Fitting a nanobody to the loops of endoribonuclease L-PSP

How can a binder hold a surface made of loops? This site on endoribonuclease L-PSP mixes small hydrophobic patches with scattered charges and exposed backbone, so a partner must cover greasy groups without stranding polar ones. The binder here is a nanobody, with three variable loops, CDR1 to CDR3, on a supporting framework. All structures are models, and every gain, loss or lack of change is a computational estimate, not a measurement.

The target sequence: MLHALTATTARITSRLHLAFASTPACRFPYTRAMSSLATVHTDKAPAAIGPYSQAVKANGMVYCSGQIPIDAATGELKLGSIADQTELVLSNLREVLKAAGSDMNQVVKTTVLLKDMNDFQAMNEVYGKAFGDHRPARAAYQVARLPKDVSVEIEAIAVVPE

The starting nanobody: QVQLVESGGGSAQPGGSLRLSCAVSGSITDIQLLGWFRQAPGKQRELVARIDLGIKKINYADSVKGRFTISRDNGWNTVYLQSNSLKPEDSAVYYCNVIIYDRERYDFDNYWGQGTQVTVSS

In silico complex, binder last:
């Protein structure tokens, strides 16, 4: 027991002394820290239409743009029931989260925009299934109009795990 | 207001090539996406190739990567799909698609062509 501890400590001390003398890692943070923003793009979610990104990563977080019920594979709006629209919106959001290196269980905040607050219960049932046991912080409210007159839009903020 | 006219469809043998064209005309102010979709009988419409002018990126469906090439001619507002090494499973109606961002409405307009048939014999 004493034999193994003594040998391990001596080797680590010697290597750390040499590494401190010659490593260039001390310069690394300044060249990389000039811009820590990264845009997120995936073909598995609707493209950003306008002057925005699907999401932006910064400081270990991802900030996702609002999703509407467009099918990325077909390019078509899905204007069915609020349940169908919410399911597609959350599917689109999950694809953006995955492209960012995150997932639904890492979401810290959602904002749910509804055309009609009477849709809240039906939306909430689909939302609850999509997040399972996870409970993000949330705001939900009615707006005057959404893009393409859809019934729901959802945005999210999530942690990007290391 | 915006019109899309596809051409260049037709019949091909396996391994053959076709060049699809889409002429875009009308009030064109802020095109964000230009591309091609296709729909085979009994299947959903699917993305084939698309130019995203907002992020300056070209996307291809996995089934056509390395065989199809999308391009455009800025002077004529024409989108092309060069379709090489054609397979029977490429047989479909091919649709041109253009999405225009309307800065004043803070919304977008989605335009589709009438489609052009591509048939690859088996």

Residues are numbered sequentially along each chain, not by an antibody scheme. Every replacement is in the binder, and each step builds on, and is compared with, the best design so far.

What does p.Leu53Val do in CDR2, where the leucine has no lasting contact with the target? It is predicted to impair binding greatly, and no reliable bound arrangement emerges. Contacts cannot explain this, though the shorter, branched valine may disturb the loop's shape.

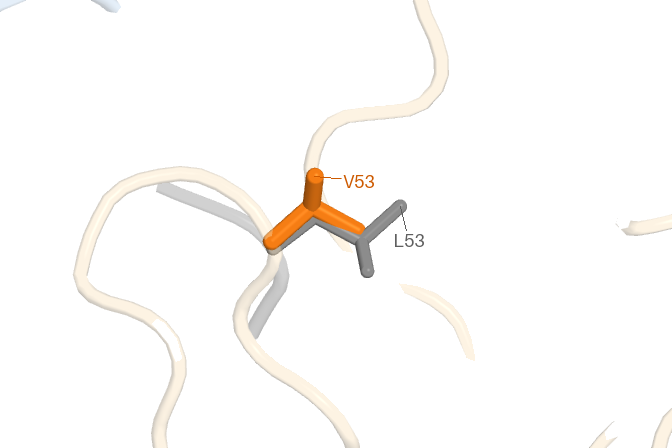
A close-up of p.Leu53Val, with the old side chain gray and the new one orange; target residues, blue in the close-ups, are too distant to appear here. Throughout, dashed lines are the polar contacts of just the one model drawn; only those that persist from model to model count as bonds in the text.

Next door, Asp52 only grazes target Ala47. How does p.Asp52Asn fare? Computed binding goes down sharply, and the model cannot settle on a placement. Since the size hardly changes, the aspartate's charge or hydrogen bonding may help organize CDR2.

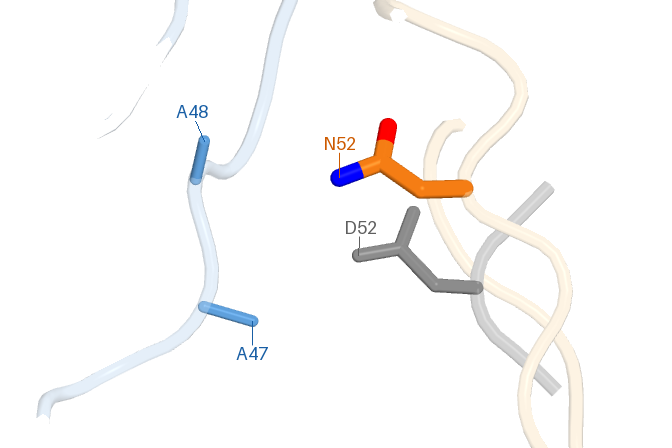
The p.Asp52Asn replacement near target Ala47 and Ala48.

In CDR1, Leu33 rests against target Ala47 and Ile49. What follows from p.Leu33Met? The variant is predicted to bind far worse, with no dependable docking. Methionine is also hydrophobic, so this patch may need leucine's compact, branched shape.

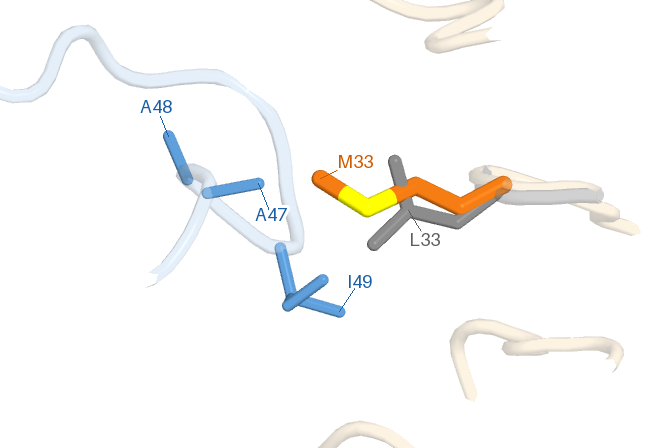
The p.Leu33Met variant laid onto the earlier design's pose, with target Ala47, Ala48 and Ile49.

What happens when p.Asp52Arg is paired with p.Asp107Tyr? Asp52 brushes target Ala47, while Asp107 in CDR3 lies against target Lys148 and hydrogen-bonds to its backbone. Computed binding falls steeply, leaving no trustworthy complex. Both replacements trade a small acid for a bulky residue, and either could be responsible.

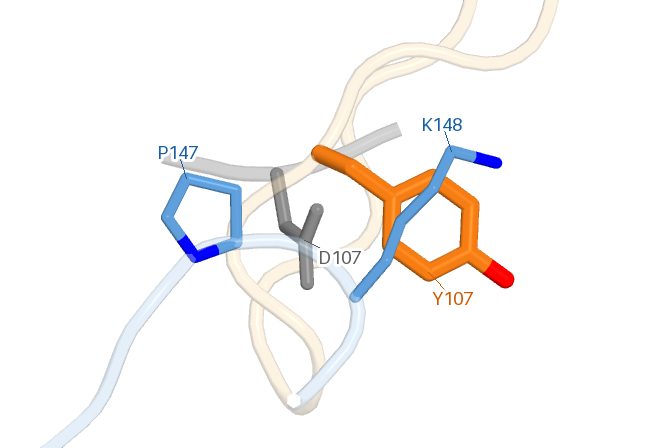
The p.Asp107Tyr replacement beside target Pro147 and Lys148.

Neither Gly54 in CDR2 nor Ile100 in CDR3 holds a steady target contact. What comes of p.Gly54Lys with p.Ile100Val? The pair is predicted to improve binding greatly, and both are carried forward in the best design so far. Lys54 hydrogen-bonds to the backbone of target Ala48, Gly50 and Tyr52, while Val100 just brushes target Ile49. Binder Gln32 adds a bond to the target's Ala48 backbone. Lysine's ammonium group suits a cluster of backbone carbonyls, a plausible source of the gain, but this step cannot separate the two replacements.

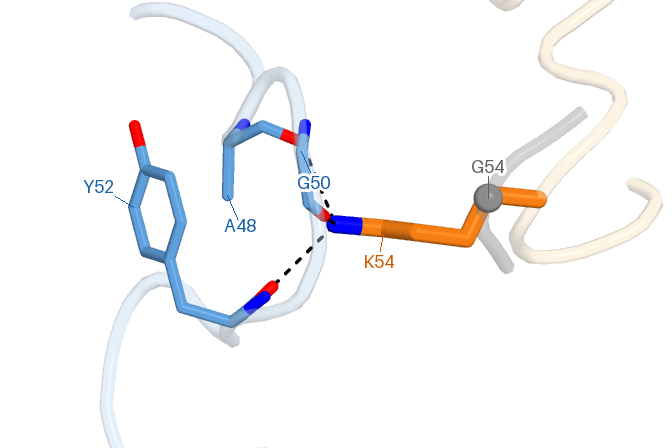
The p.Gly54Lys replacement with target Ala48, Gly50 and Tyr52.

Asn59 in CDR2 sits against target Asp43. What is the effect of p.Asn59Lys? Computed binding stays about level, and asparagine is retained. The lysine touches the same aspartate without forming a salt bridge, so neighboring opposite charges do not guarantee a gain.

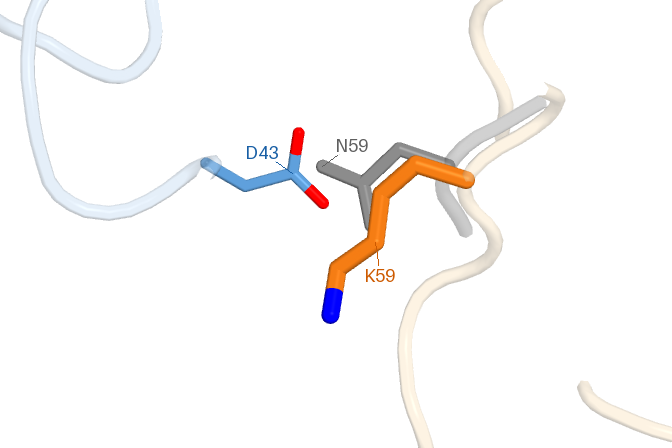
The p.Asn59Lys replacement beside target Asp43.

How does the design respond to p.Ile55Asn, at a CDR2 residue that leans on target His41? It is predicted to bind worse. Asparagine scarcely reaches the histidine, and new contacts elsewhere with target Ala73 and Thr74 do not compensate. Isoleucine's hydrocarbon surface probably covers the ring better.

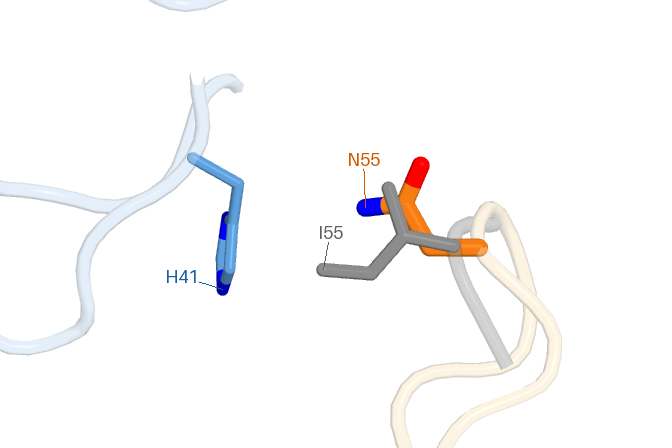
The p.Ile55Asn replacement near target His41.

Tyr101 in CDR3 lies across target Ile49, Gly50 and Pro51. Where does p.Tyr101His lead? Predicted binding is essentially unchanged, and tyrosine stays. Histidine loses target Ile49 but still covers Gly50 and Pro51, suggesting that a smaller flat ring can serve here.

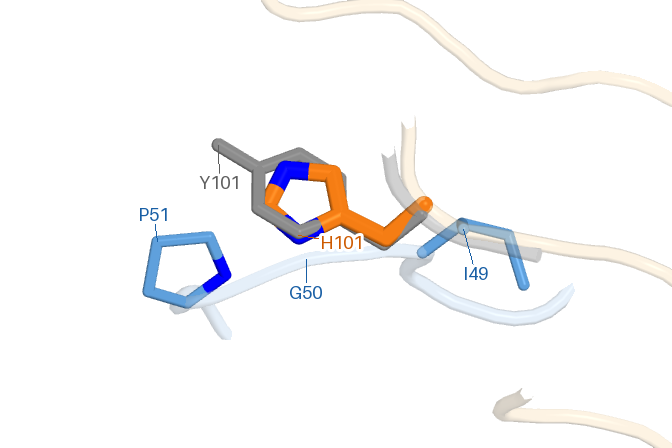
The p.Tyr101His replacement with target Ile49, Gly50 and Pro51.

What about p.Lys54Leu, replacing the lysine bonded to the backbone of target Ala48, Gly50 and Tyr52? Computed binding drops a long way. Leucine touches target Gly50, but its side chain cannot donate hydrogen bonds. Binder Asn59 gains a bond to target His41, while binder Leu33, Phe37 and Ile55 each lose packing. With Val100 still present, this points to the lysine's polar tip as an anchor.

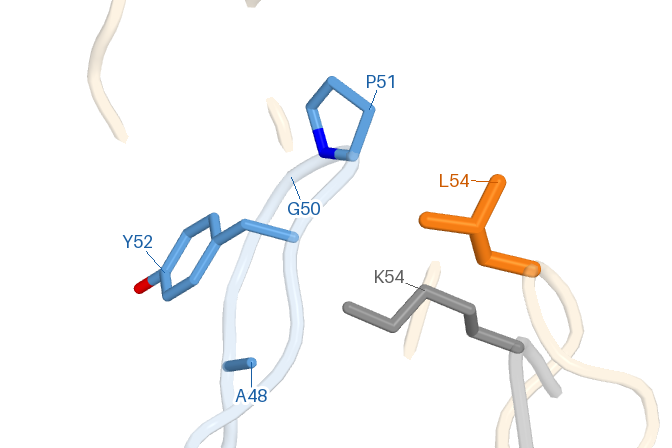
The p.Lys54Leu replacement with target Ala48, Gly50, Pro51 and Tyr52.

Asn110 in CDR3 makes only glancing contact with target Gly75. What does p.Asn110Phe bring? The variant is predicted to bind about as well as before and is not kept. The ring meets target Lys148, binder Asp109 forms a salt bridge to that lysine, and packing extends to target Ile68 and Thr74. Added contacts need not add up to better predicted binding.

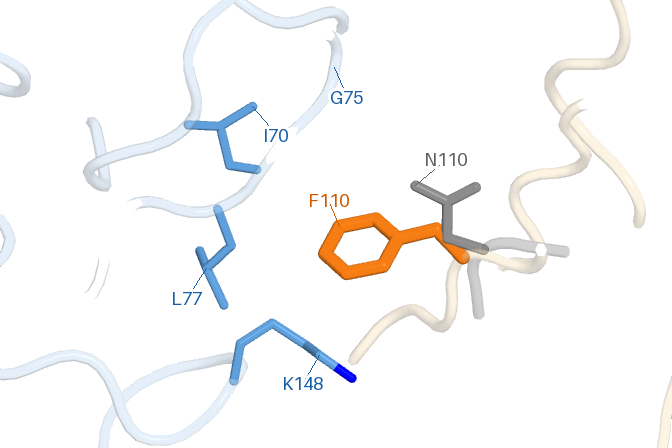
The p.Asn110Phe replacement among target Ile70, Gly75, Leu77 and Lys148.

How do p.Gln32Glu and p.Lys54Gly behave together? Gln32 in CDR1 touches target Ile49 and bonds to the backbone of target Ala48 and Gly50, which Lys54 also engages along with target Tyr52. The pair is predicted to impair binding severely, and no credible placement is found. Both replacements remove side-chain hydrogen-bond donors, and glutamate may repel backbone oxygens, but their shares of the loss are unknown.

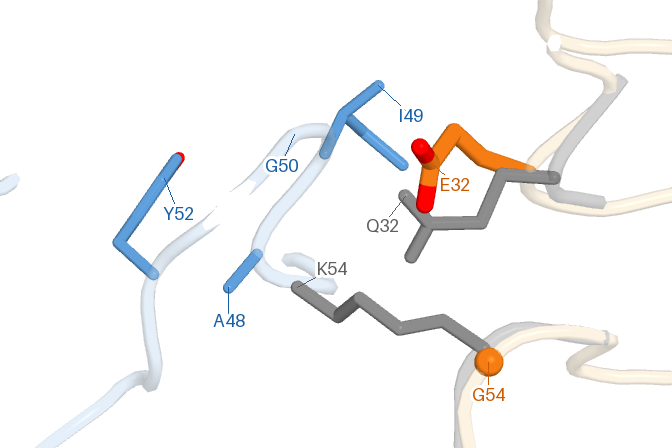
The p.Gln32Glu and p.Lys54Gly variant laid onto the earlier design's pose, with target Ala48, Ile49, Gly50 and Tyr52.

Arg50 in CDR2 has no persistent target partner, whereas Phe108 in CDR3 nestles against target Ile49, Ile70 and Lys148, with a backbone hydrogen bond to that lysine. What results from p.Arg50Lys with p.Phe108Tyr? Computed binding goes down. Salt bridges appear from binder Lys50 to target Asp43 and from binder Asp107 to target Lys148. However, Tyr108 loses target Ile70, and binder Leu33 loses target Ala47. The lost packing may outweigh the charge pairs, though neither replacement is isolated.

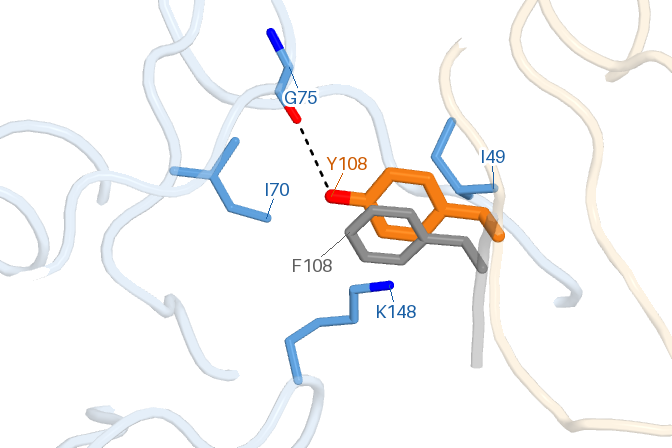
The p.Phe108Tyr replacement with target Ile49, Ile70, Gly75 and Lys148.

Returning to Ile55 and its contact with target His41, what does p.Ile55Ser do? It is predicted to impair binding. Serine keeps no stable contact, and binder Arg105 ends up near the like-charged target Arg145. As with asparagine, a smaller polar side chain seems a poor partner for the histidine.

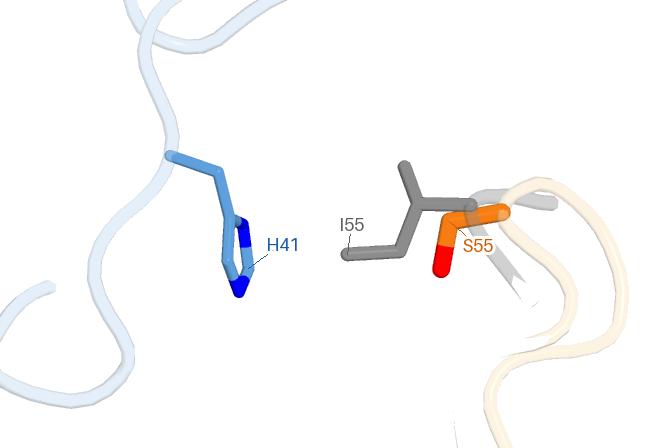
The p.Ile55Ser replacement near target His41.

And p.Phe108Leu, alone, at the residue that meets target Ile49, Ile70 and Lys148? This design is predicted to bind worse. Leucine keeps the other contacts, including the backbone bond, but misses target Ile70, just as tyrosine did. Phenylalanine probably fits because it offers reach without a polar tip.

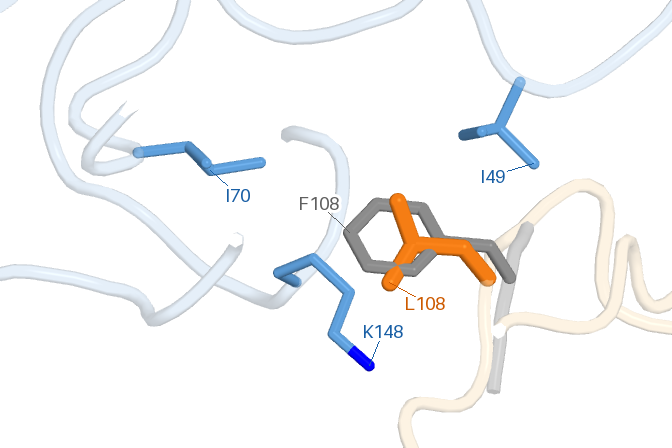
The p.Phe108Leu replacement with target Ile49, Ile70 and Lys148.

What is the result of p.Arg50Pro, given that the arginine has no regular target contact? Computed binding plunges, and the model finds no convincing complex. Proline restricts the backbone and lacks an amide hydrogen, so it may distort the strand leading into the CDR2 loop.

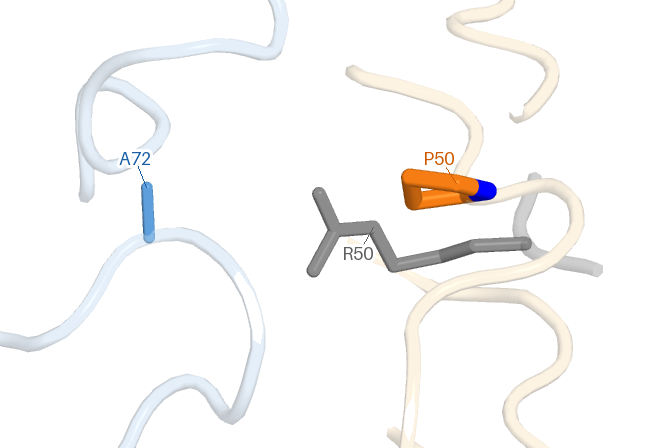
The p.Arg50Pro replacement near target Ala72.

Tyr106 in CDR3 likewise makes no sustained contact with the target. How does p.Tyr106Asp turn out? It is predicted to improve binding and joins the best design so far. The aspartate has no steady partner either, but binder Asp107 gains a salt bridge to target Lys148, binder Phe37 reaches target Ala73, and binder Arg50 bonds to that alanine's backbone. The effect looks indirect, perhaps through loop shape or added negative charge near the lysine.

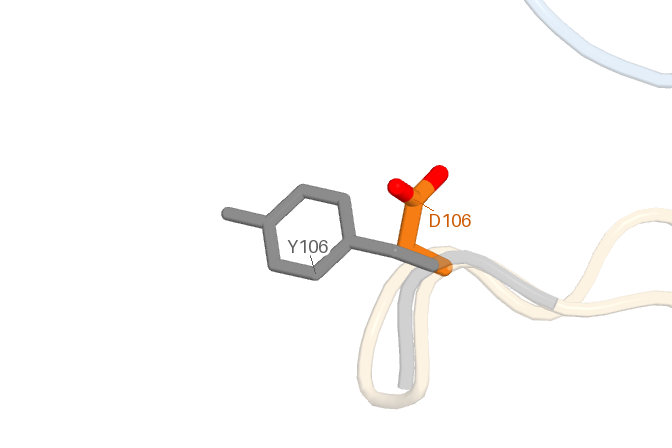
The p.Tyr106Asp replacement, with no target residue close enough to be drawn.

What becomes of the design with p.Tyr101Thr, replacing the ring over target Ile49, Gly50 and Pro51? Computed binding declines. Threonine touches only target Ile49, and binder Arg50, Asn110 and Trp112 lose hydrogen bonds to target Ala73, Thr74 and Glu76, respectively. Since histidine was tolerated, covering the target's Gly50 and Pro51 with a ring appears to matter most.

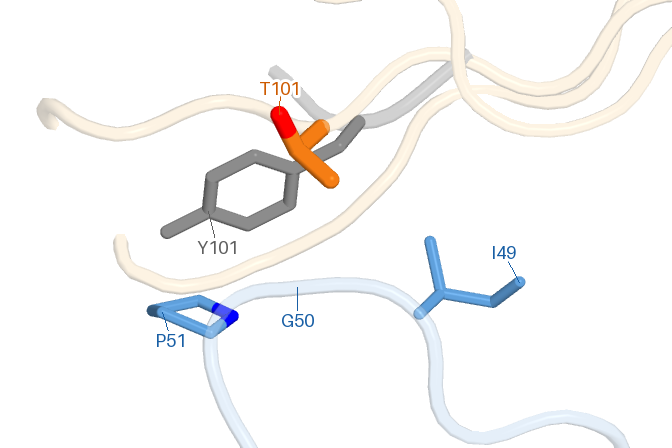
The p.Tyr101Thr replacement with target Ile49, Gly50 and Pro51.

The best design overall carries p.Gly54Lys, p.Ile100Val and p.Tyr106Asp. It is predicted to bind far better than the starting nanobody, although confidence in its modelled interface is only moderate.

Its sequence: QVQLVESGGGSAQPGGSLRLSCAVSGSITDIQLLGWFRQAPGKQRELVARIDLKIKKINYADSVKGRFTISRDNGWNTVYLQSNSLKPEDSAVYYCNVIVYDRERDDFDNYWGQGTQVTVSS

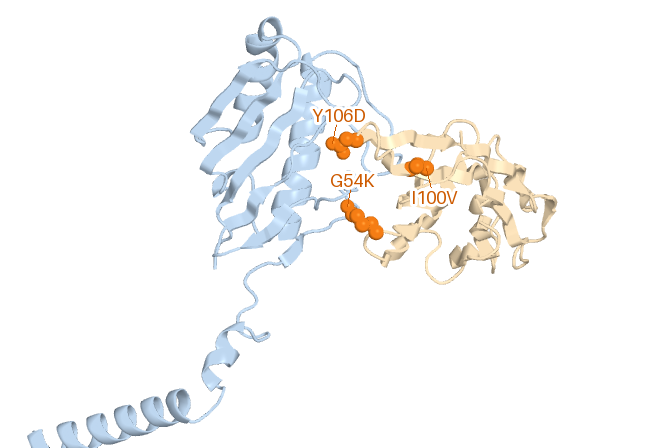
The whole final complex, with the target pale blue, the binder pale orange and the side chains that differ from the start as orange spheres.

What, then, does this target want? The predictions favor hydrogen-bond donors facing the backbone of its Ala48 to Tyr52 loop, supplied by binder Lys54 and Gln32. Around them they favor well-fitted packing: binder Leu33 on target Ala47 and Ile49, a ring at binder position 101 over target Gly50 and Pro51, binder Phe108 reaching target Ile70, and hydrophobic binder Ile55 against target His41. In the model, binder Asp107 pairs with target Lys148, with a second acid favored at position 106. Framework residues Phe37, Arg45 and Trp112 meet the target's Ala73 to Glu76 stretch, though they were never varied.

The predictions argue against removing those donors, shrinking the side chains at binder positions 55 and 108, losing the ring at 101, or trading close packing for extra charge pairs. They also favor keeping binder Asp52 and Leu53 and avoiding proline at position 50, since residues with little target contact may still hold the binding loops in shape.